# Tuning an antibody against a Burkholderiales DUF3293 protein

The starting design is an antibody Fv that sits across a helix and adjoining loop of its target, a DUF3293 domain-containing protein from Burkholderiales. All structures and changes in binding here are computed, not measured.

Target: MNVLPPALLRAYEETEYHVGGDTPLVLRIGQHSAALKALHQRYAVACSAVLTAANPHSQLHDPASNALRQRGLAHDIAALGLPCVDARGQHPANGWPAEASFWVPGIDIQMARQLGMRWEQNAFVFCGADAVARLVLPGCGKPGSKA

Starting design: VH: QVQLVQSGAEVKKPGSSVKVSCKASGYTFTLFSMHWVRQAPGQGLEWIGYIYPSVGIIEYNQKFKDKATITADESTNTAYMELSSLRSEDTAVYYCARHERFRLYWGQGTLVTVSS VL: DIQMTQSPSTLSASVGDRVTITCSASSSVFLLHWYQQKPGKAPKLLIYTASNLQSGVPARFSGSGSGTEFTLTISSLQPDDFATYYCHQVNNGLWTFGQGTKVEVK

Predicted complex (target, then binder):
């Protein structure tokens, strides 16, 4: 059973997820985003994720180490044949450095979980057809039991 | 429809260089990676490297790091691969290739022949 | 870099035969794909991510395996299946192809 400390979980839930590109937007956990719905339609996808490889296990790493990890994640996204748009996670108040991330339209939740586990992440953001950003803990899913 | 159209066949002398183009259409060029693969006559497939324009990544197979240069021109939706210091063993068909959601789209191939 | 070894390198078979091709990796791969290539043509994707059949590929093709050991199976070989087959691994941005398995008429 994968359990995050409540303060860490709250910090993730309070984080703003800035999606870049030519149509920038901000995602907030639990909130519908009309801008995201429009982006899903533009990319002809029903779902997307915001993923990072930075700071594995929610432990700060130096910028050079995080850059190498982000490059590895970008390679994985390229291997899936998916679009990759620069993003970042930024908590508004707690002093945690902004985390470089990628917005990945078209990735399904199962593959996003695999990437989260591969890059040792405690959480990622998944956006389904309802265009609501949700926090997902990759280690909480059980193999073969999800539809 | 995704189309990858490559430049025509080239005959080159050893020591010279060649630049192969791959013009893409039918998708948003900059959001996806573009790969280069070669196949020498009677031989298997060899990956050269790729470019991922939206994130500014260019990566090479270590074997080709000093041989190949991969670039892209976003205004014309064209990827390029330049080979330098050509040798006879560089004779091969060179393909550009692109994944989209596990579909693989290949260019028609460009034969580069290196002979003295 | 991950090394891929296909077995066998050449296989003689008759129409109707069950054909099995294996691919071994020197370390765990992230993604593994199988391709078919006929002379003078670009490779064609058959199986992606070890076991998923690409759209438009006949159901007689199947893939299995994980980690370092992978298998492509043709349950009943057809005349259109005489070709060269490649496994293709992706890990950390690097692609590696196996050396190929030529399936030819017995």
């Amino acid at each position: 059973m994968n359990v995050l400390p409540p303060a860490l979980l709250r910090a993730y839930e309070e984080t703003e997820y800035h999606v870049g590109g030519d149509t920038p937007l901000v995602l907030r956990i639990g909130q519908h985003s009309a801008a995201l719905k429009a982006l899903h339609q533009r990319y002809a996808v029903a779902c997307s994720a915001v993923l990072t490889a930075a700071n594995p296990h929610s432990q700060l790493h130096d910028p050079a180490s995080n850059a190498l990890r982000q490059r590895g994640l970008a390679h994985d996204i390229a291997a899936l044949g998916l679009p990759c748009v620069d993003a970042r996670g930024q908590h508004p108040a707690n002093g945690w450095p902004a985390e470089a991330s990628f917005w990945v339209p078209g990735i399904d939740i199962q593959m996003a979980r695999q990437l989260g586990m591969r890059w040792e992440q405690n959480a990622f953001v998944f956006c389904g057809a309802d265009a609501v950003a949700r926090l997902v803990l990759p280690g909480c899913g059980k193999p073969g039991s999800k539809a | 429809q995704v189309q990858l159209v490559q430049s025509g066949a080239e005959v080159k002398k050893p020591g010279s260089s060649v630049k192969v183009s791959c013009k893409a259409s039918g998708y948003t060029f900059t959001l996806f990676s573009m790969h280069w693969v070669r196949q020498a006559p009677g031989q298997g497939l060899e990956w050269i490297g790729y470019i991922y324009p939206s994130v500014g990544i260019i990566e090479y197979n270590q074997k080709f790091k000093d041989k190949a240069t991969i670039t892209a021109d976003e205004s014309t939706n064209t990827a390029y691969m330049e080979l330098s210091s050509l040798r006879s063993e560089d004779t091969a068909v060179y393909y550009c290739a692109r994944h989209e959601r596990f579909r693989l789209y290949w260019g028609q191939g460009t034969l580069v022949t290196v002979s003295s | 870099d991950i090394q891929m070894t296909q077995s066998p390198s050449t296989l003689s078979a008759s129409v109707g035969d069950r054909v099995t091709i294996t691919c071994s990796a020197s370390s765990s791969v992230f993604l593994l794909h199988w391709y078919q290539q006929k002379p003078g043509k670009a490779p064609k994707l058959l199986i992606y991510t070890a076991s998923n059949l690409q759209s438009g590929v006949p159901a007689r093709f199947s893939g299995s395996g994980s980690g370092t050991e992978f298998t492509l199976t043709i349950s009943s070989l057809q005349p259109d299946d005489f070709a060269t087959y490649y496994c293709h691994q992706v890990n950390n941005g690097l692609w590696t192809f196996g050396q190929g398995t030529k399936v030819e008429v017995k």

The prefixes H: and L: mark the antibody's heavy and light chains, each numbered sequentially; unprefixed residues are the target's. CDR-H2 meets the helix at His75 and Ala78, while CDR-H1 and CDR-H3 cover the loop around Gly81. The light chain touches Ala79 and reaches a second helix at Leu115 and Arg118.

Each mutant is made from, and compared with, the best design so far, called the parent sequence.

## Mutant 1

Q: Will H:Y50L + H:Y52Q let the binder engage the target more strongly?

A: No, far less strongly, the prediction says. In the parent sequence, these CDR-H2 tyrosines flank Ala78, with H:Tyr50 hydrogen-bonding to His75 and H:Tyr52 to the Leu82 backbone. The mutant cannot be placed reliably, so neither replacement can be singled out.

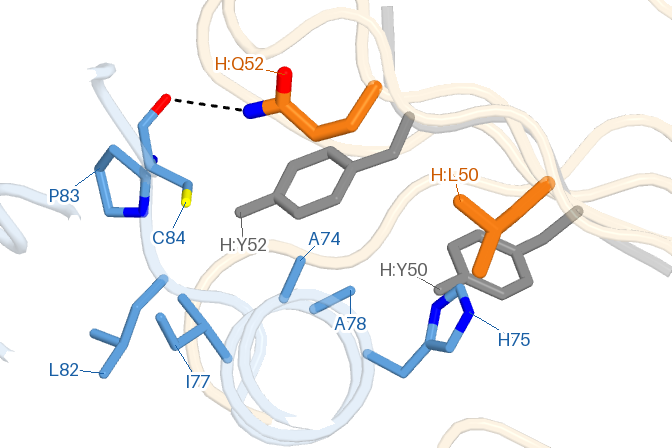
H:Y50L and H:Y52Q near His75, Ala78 and Leu82, with old side chains gray, new ones orange and target residues blue. The close-ups each come from a single predicted structure, whose polar contacts are dashed; some don't hold up in repeat predictions, and the text doesn't count them.

## Mutant 2

Q: True or false: compared with the parent sequence, H:Y50F + L:F30Y changes binding very little.

A: False; predicted binding deteriorates. Lacking a hydroxyl, H:Phe50 loses the His75 hydrogen bond, along with the Ala78 contact. In CDR-L1, the more polar L:Tyr30 keeps Asp76 and Arg118 but leaves hydrophobic Leu115. Either loss could matter.

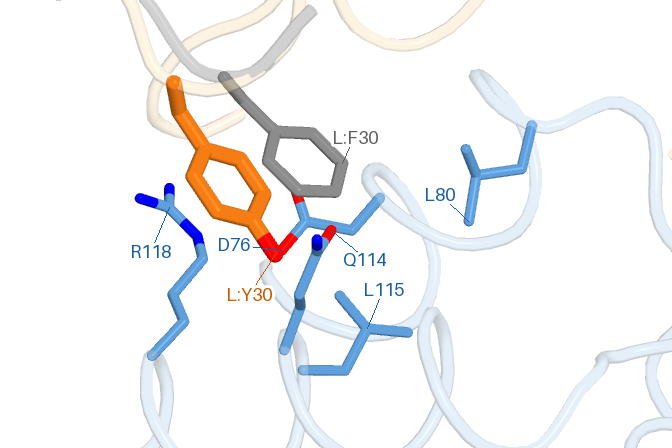
L:F30Y beside Asp76, Leu115 and Arg118.

## Mutant 3

Q: Rate L:L31I + L:N92D as positive, negative, or null for affinity.

A: Negative, by the prediction. L:Ile31 rests on Ala79 and Leu80 just as leucine does. In CDR-L3, L:Asp92 only grazes Arg118, forming no salt bridge, and gives up a faint His75 contact. These small shifts leave the decline unexplained.

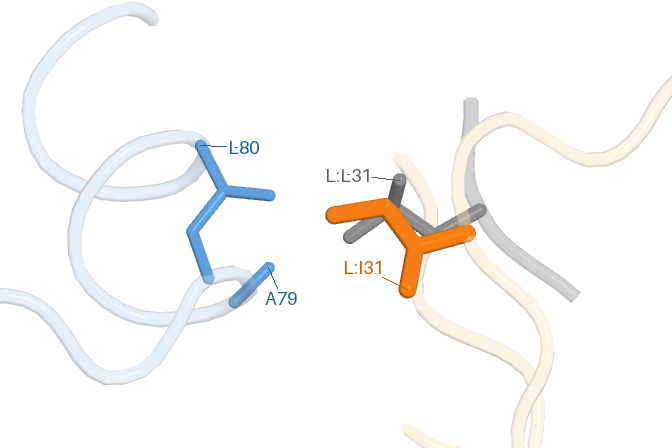
L:L31I beside Ala79 and Leu80.

## Mutant 4

Q: Tag the H:S54G + L:N91Y mutant as better, worse, or a tie.

A: Worse, as modelled. H:Gly54 loses the serine's hydrogen bond to the Cys84 backbone, and L:Tyr91 loses the asparagine's bond to Arg118 without finding a lasting partner. A new bond from H:His99 to the Ala78 backbone apparently cannot compensate.

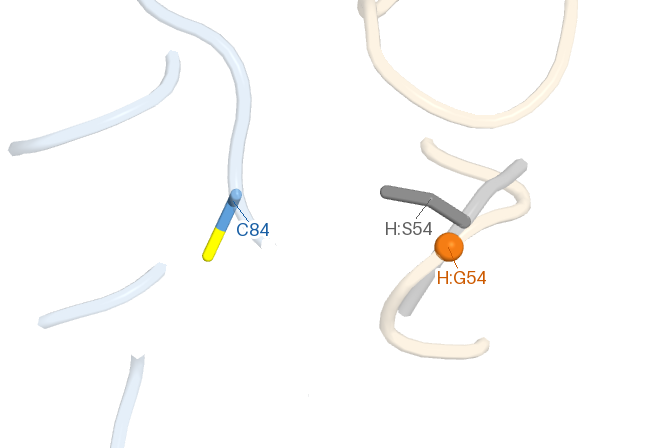
H:S54G beside Cys84.

## Mutant 5

Q: Should H:Y52N + H:F102Y be considered a gain-of-binding mutant?

A: Yes, it is predicted to gain binding, and it becomes the parent sequence. In CDR-H3, H:Phe102 touches only Leu80. H:Tyr102 adds packing against Leu82 and Met111, a backbone bond with Leu80, and hydrogen bonds to Asp108, an acid well suited to a hydroxyl partner. This plausibly outweighs the retreat at H:Asn52, which drops the tyrosine's Leu82 and Cys84 contacts and just brushes Ala78.

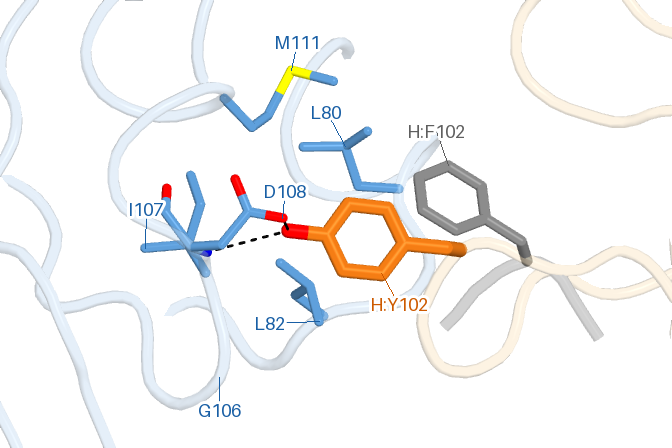
H:F102Y among Leu80, Leu82, Asp108 and Met111.

## Mutant 6

Q: Will H:F32Y + H:R101W strengthen the binder's hold?

A: No, the expected hold is much weaker. In the parent sequence, H:Phe32 covers Gly81, Leu82 and Pro83, while H:Arg101 bonds to the Tyr43 and Gly81 backbones. A rigid indole may fit poorly where flexible arginine sits, but no trustworthy pose emerges to test that idea.

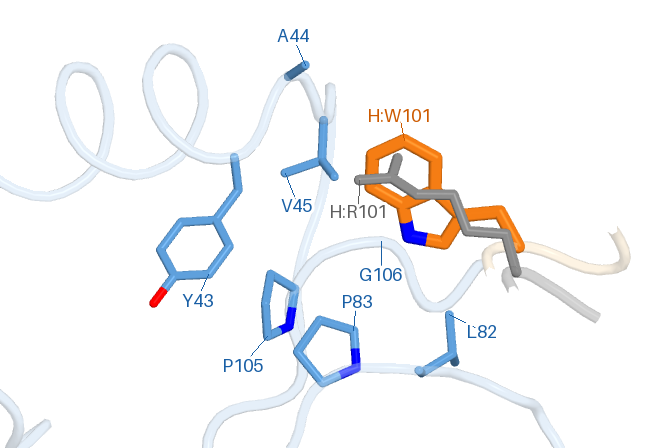
H:R101W near Tyr43, Leu82 and Gly106.

## Mutant 7

Q: True or false: H:F32Y + H:H99N leaves binding almost unchanged.

A: False; computed binding falls. H:Tyr32 keeps the same loop contacts. H:Asn99 bonds to the backbone of Ala78 as well as Ala79, but trades the histidine's packing on Ala79 for Gly81. Elsewhere, H:Ile57 leaves His75 and H:Tyr102 loses its Asp108 backbone bond. An extra hydrogen bond does not guarantee a better design.

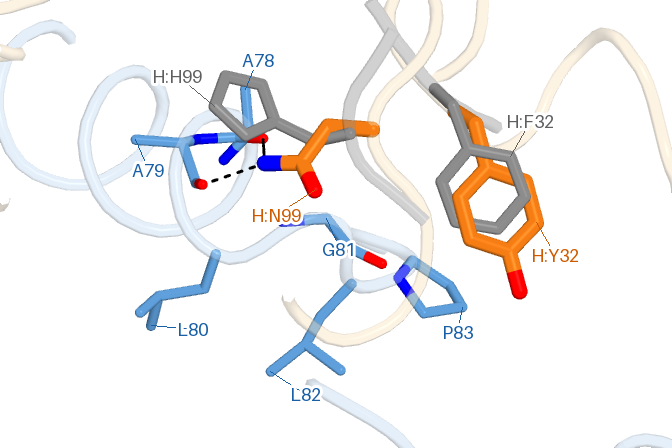
H:H99N and H:F32Y along the stretch from Ala78 to Pro83.

## Mutant 8

Q: Is H:S33R + H:Y102F positive, negative, or null for affinity?

A: Negative, most likely, going by the prediction. H:Ser33 hardly reaches Ala78, whereas H:Arg33 lies against it and bonds to His75. However, H:Tyr50 loses its own His75 bond, suggesting competition. Returning to H:Phe102 also removes the Asp108 bonds and the Leu82 contact.

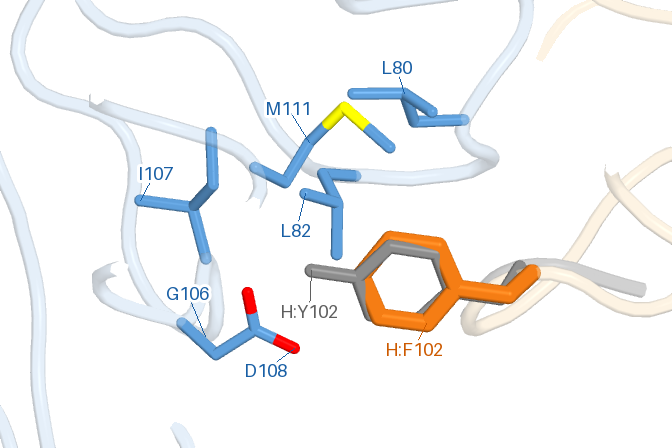
H:Y102F among Leu80, Leu82, Asp108 and Met111.

## Mutant 9

Q: Better, worse, or a tie: which tag fits H:I58V + L:F30L?

A: Worse, by a wide predicted margin, and no dependable pose results. In the parent sequence, H:Ile58 has no persistent target contact, while L:Phe30 spans Asp76, Leu80, Met111, Leu115 and Arg118. Losing that broad ring is the likelier cause, since leucine offers less surface to bridge the two helices.

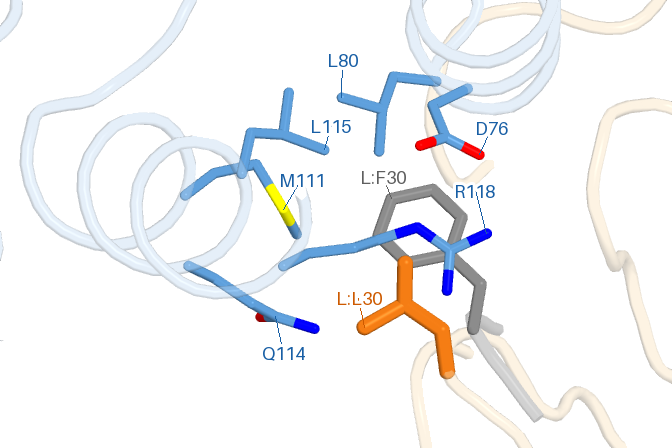
L:F30L near Asp76, Leu80, Leu115 and Arg118, with the mutant laid onto the parent sequence's pose.

## Mutant 10

Q: Does L:L94Q + L:W95Y count as a gain-of-binding mutant?

A: Yes, the predicted gain is large, and this becomes the parent sequence. Neither original CDR-L3 residue touches the target consistently. L:Gln94 still does not, and L:Tyr95 only skims Ala78 and Ala79.

Elsewhere, H:Leu31 regains Tyr43, H:Tyr50 regains Ala78 and H:Ile57 reaches Ala74, although H:Tyr102 loses Met111 and its Asp108 backbone bond. The smaller ring may let the heavy chain settle differently, but direct contacts do not explain so large a gain.

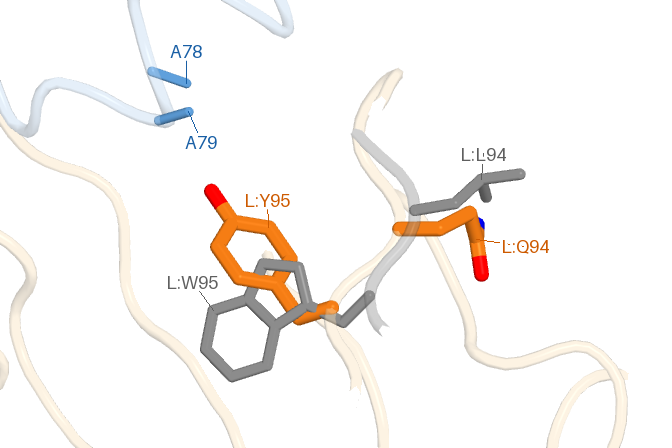
L:W95Y and L:L94Q, shown with Ala78 and Ala79.

## Mutant 11

Q: Will H:N52I + L:L31V make the binder grip more tightly?

A: No, far less tightly in the model. H:Ile52 extends the asparagine's faint Ala78 contact to Ala74 and Cys84 without packing firmly, and L:Val31 keeps Ala79. Despite gains elsewhere, H:Ile57 leaves Ala74 and His75, and H:Glu59 loses a His75 hydrogen bond. A loosened hold on the helix may be responsible.

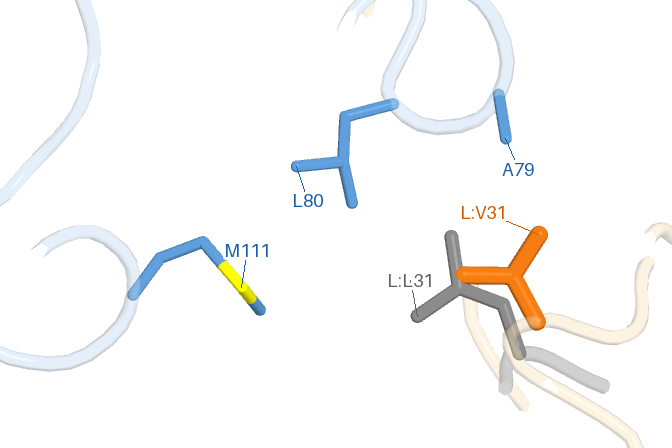
L:L31V near Ala79, Leu80 and Met111.

## Mutant 12

Q: True or false: H:I57W + L:G93H makes little difference to binding.

A: False; predicted binding drops sharply. H:Trp57 adds Arg71 to the isoleucine's Ala74 and His75 contacts, and L:His93 presses on His75, which glycine scarcely meets. Meanwhile, H:Leu31 loses Pro83 and L:Phe30 loses Ala79. Added bulk around His75 may lever other parts of the binder away.

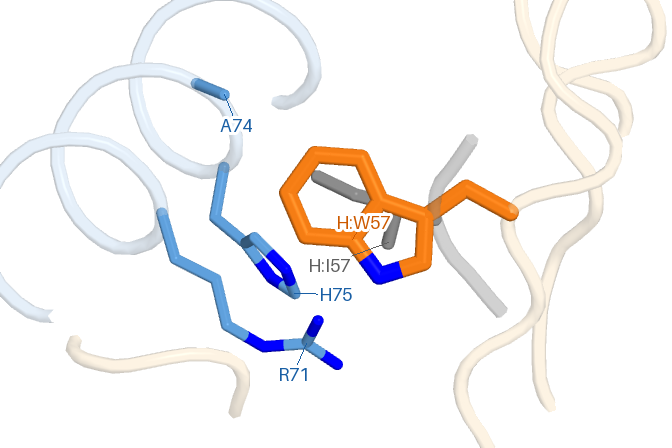
H:I57W beside Arg71, Ala74 and His75.

## Mutant 13

Q: Rate H:L31W + H:V55M for affinity: positive, negative, or null?

A: Positive, the calculation suggests, and both replacements enter the parent sequence. H:Trp31 keeps Tyr43 and Pro83, offering a broader face to their rings. H:Val55 touches only Cys84, whereas the longer, flexible H:Met55 also reaches Ala74, Ile77 and Ala78. Fuller hydrophobic packing seems to outweigh the loss of H:Glu59's salt bridge with Arg71.

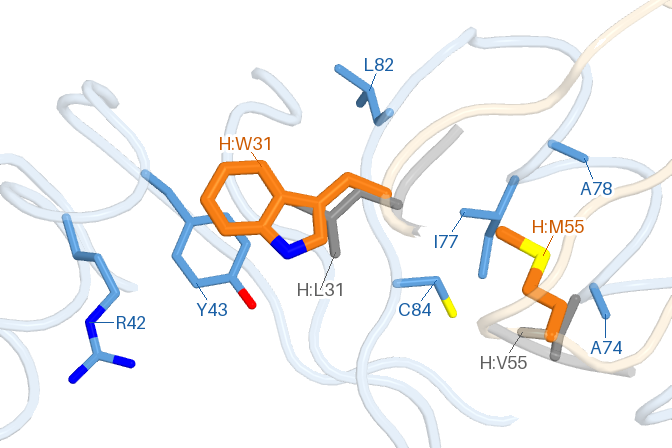
H:V55M and H:L31W with Tyr43, Ala74, Ile77, Ala78 and Cys84.

## Mutant 14

Q: Is L:F30T + L:Y95F better, worse, or a tie?

A: Much worse, as computed. Small, polar L:Thr30 touches only Met111, abandoning the ring's contacts with Asp76, Ala79, Leu80, Leu115 and Arg118. L:Phe95 sits more firmly on Ala79 than tyrosine does, but H:Tyr50 and H:His99 lose their hydrogen bonds to the helix. The missing L:Phe30 ring is again the main suspect.

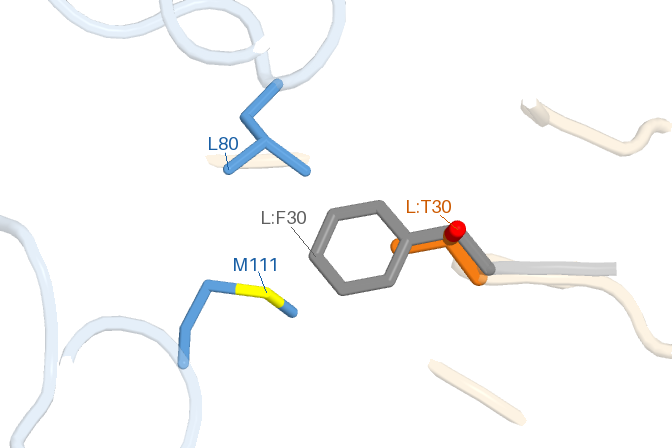
L:F30T near Leu80 and Met111, with the parent binder laid onto the mutant's pose.

## Mutant 15

Q: Should H:W31V + H:R101I be called a gain-of-binding mutant?

A: No, it is expected to lose binding. The shorter H:Val31 keeps Pro83 but misses Tyr43. H:Ile101 preserves the backbone bond with Gly81, yet its nonpolar side chain cannot reproduce arginine's bond to the Gly106 backbone. Both losses may contribute.

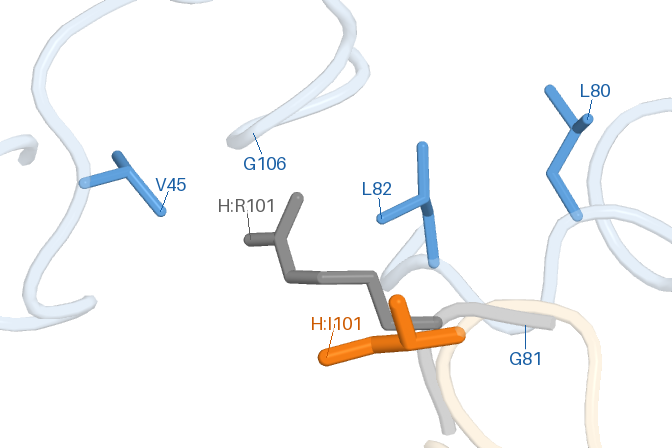
H:R101I near Gly81, Leu82 and Gly106.

## The best design

Mutant 13 is the overall best, with a confidently modelled interface and far better predicted binding than the start. It carries H:L31W + H:Y52N + H:V55M + H:F102Y + L:L94Q + L:W95Y.

Final design: VH: QVQLVQSGAEVKKPGSSVKVSCKASGYTFTWFSMHWVRQAPGQGLEWIGYINPSMGIIEYNQKFKDKATITADESTNTAYMELSSLRSEDTAVYYCARHERYRLYWGQGTLVTVSS VL: DIQMTQSPSTLSASVGDRVTITCSASSSVFLLHWYQQKPGKAPKLLIYTASNLQSGVPARFSGSGSGTEFTLTISSLQPDDFATYYCHQVNNGQYTFGQGTKVEVK

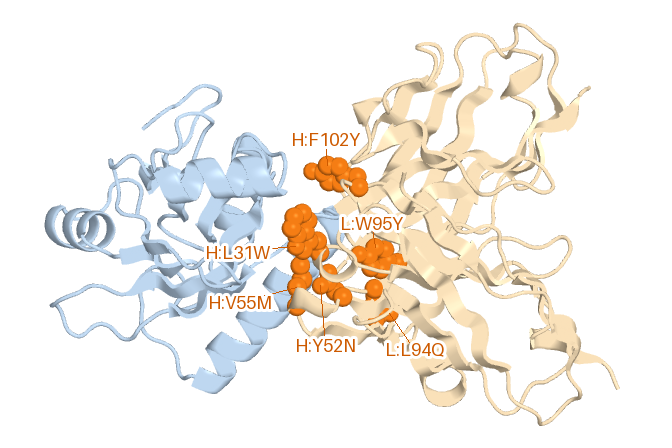
The whole final complex, with the target pale blue, the binder pale orange and the side chains that differ from the start as orange spheres.

## What this target wants

Because replacements come in pairs, single-position preferences are inferences. The predictions favor broad hydrophobic side chains on and around the Ala74–Leu80 helix: L:Phe30 bridging to Leu115 and Arg118, H:Met55 reaching Ile77 and Cys84, and H:Trp31 and H:Phe32 covering Pro83. They also favor H:Tyr102 against Leu80 and Met111, though its Asp108 bonds do not persist in the final design.

Polar groups do well where they have partners: H:Tyr50 and H:Glu59 with His75, L:Asn91 with Arg118, and H:His99 and H:Arg101 with exposed target backbone. At the margins, the favored combination includes H:Asn52, L:Gln94 and L:Tyr95.

The predictions argue against shrinking L:Phe30, removing H:Tyr50's hydroxyl, making H:Arg101 hydrophobic, or crowding His75 with larger side chains, even when these add contacts of their own.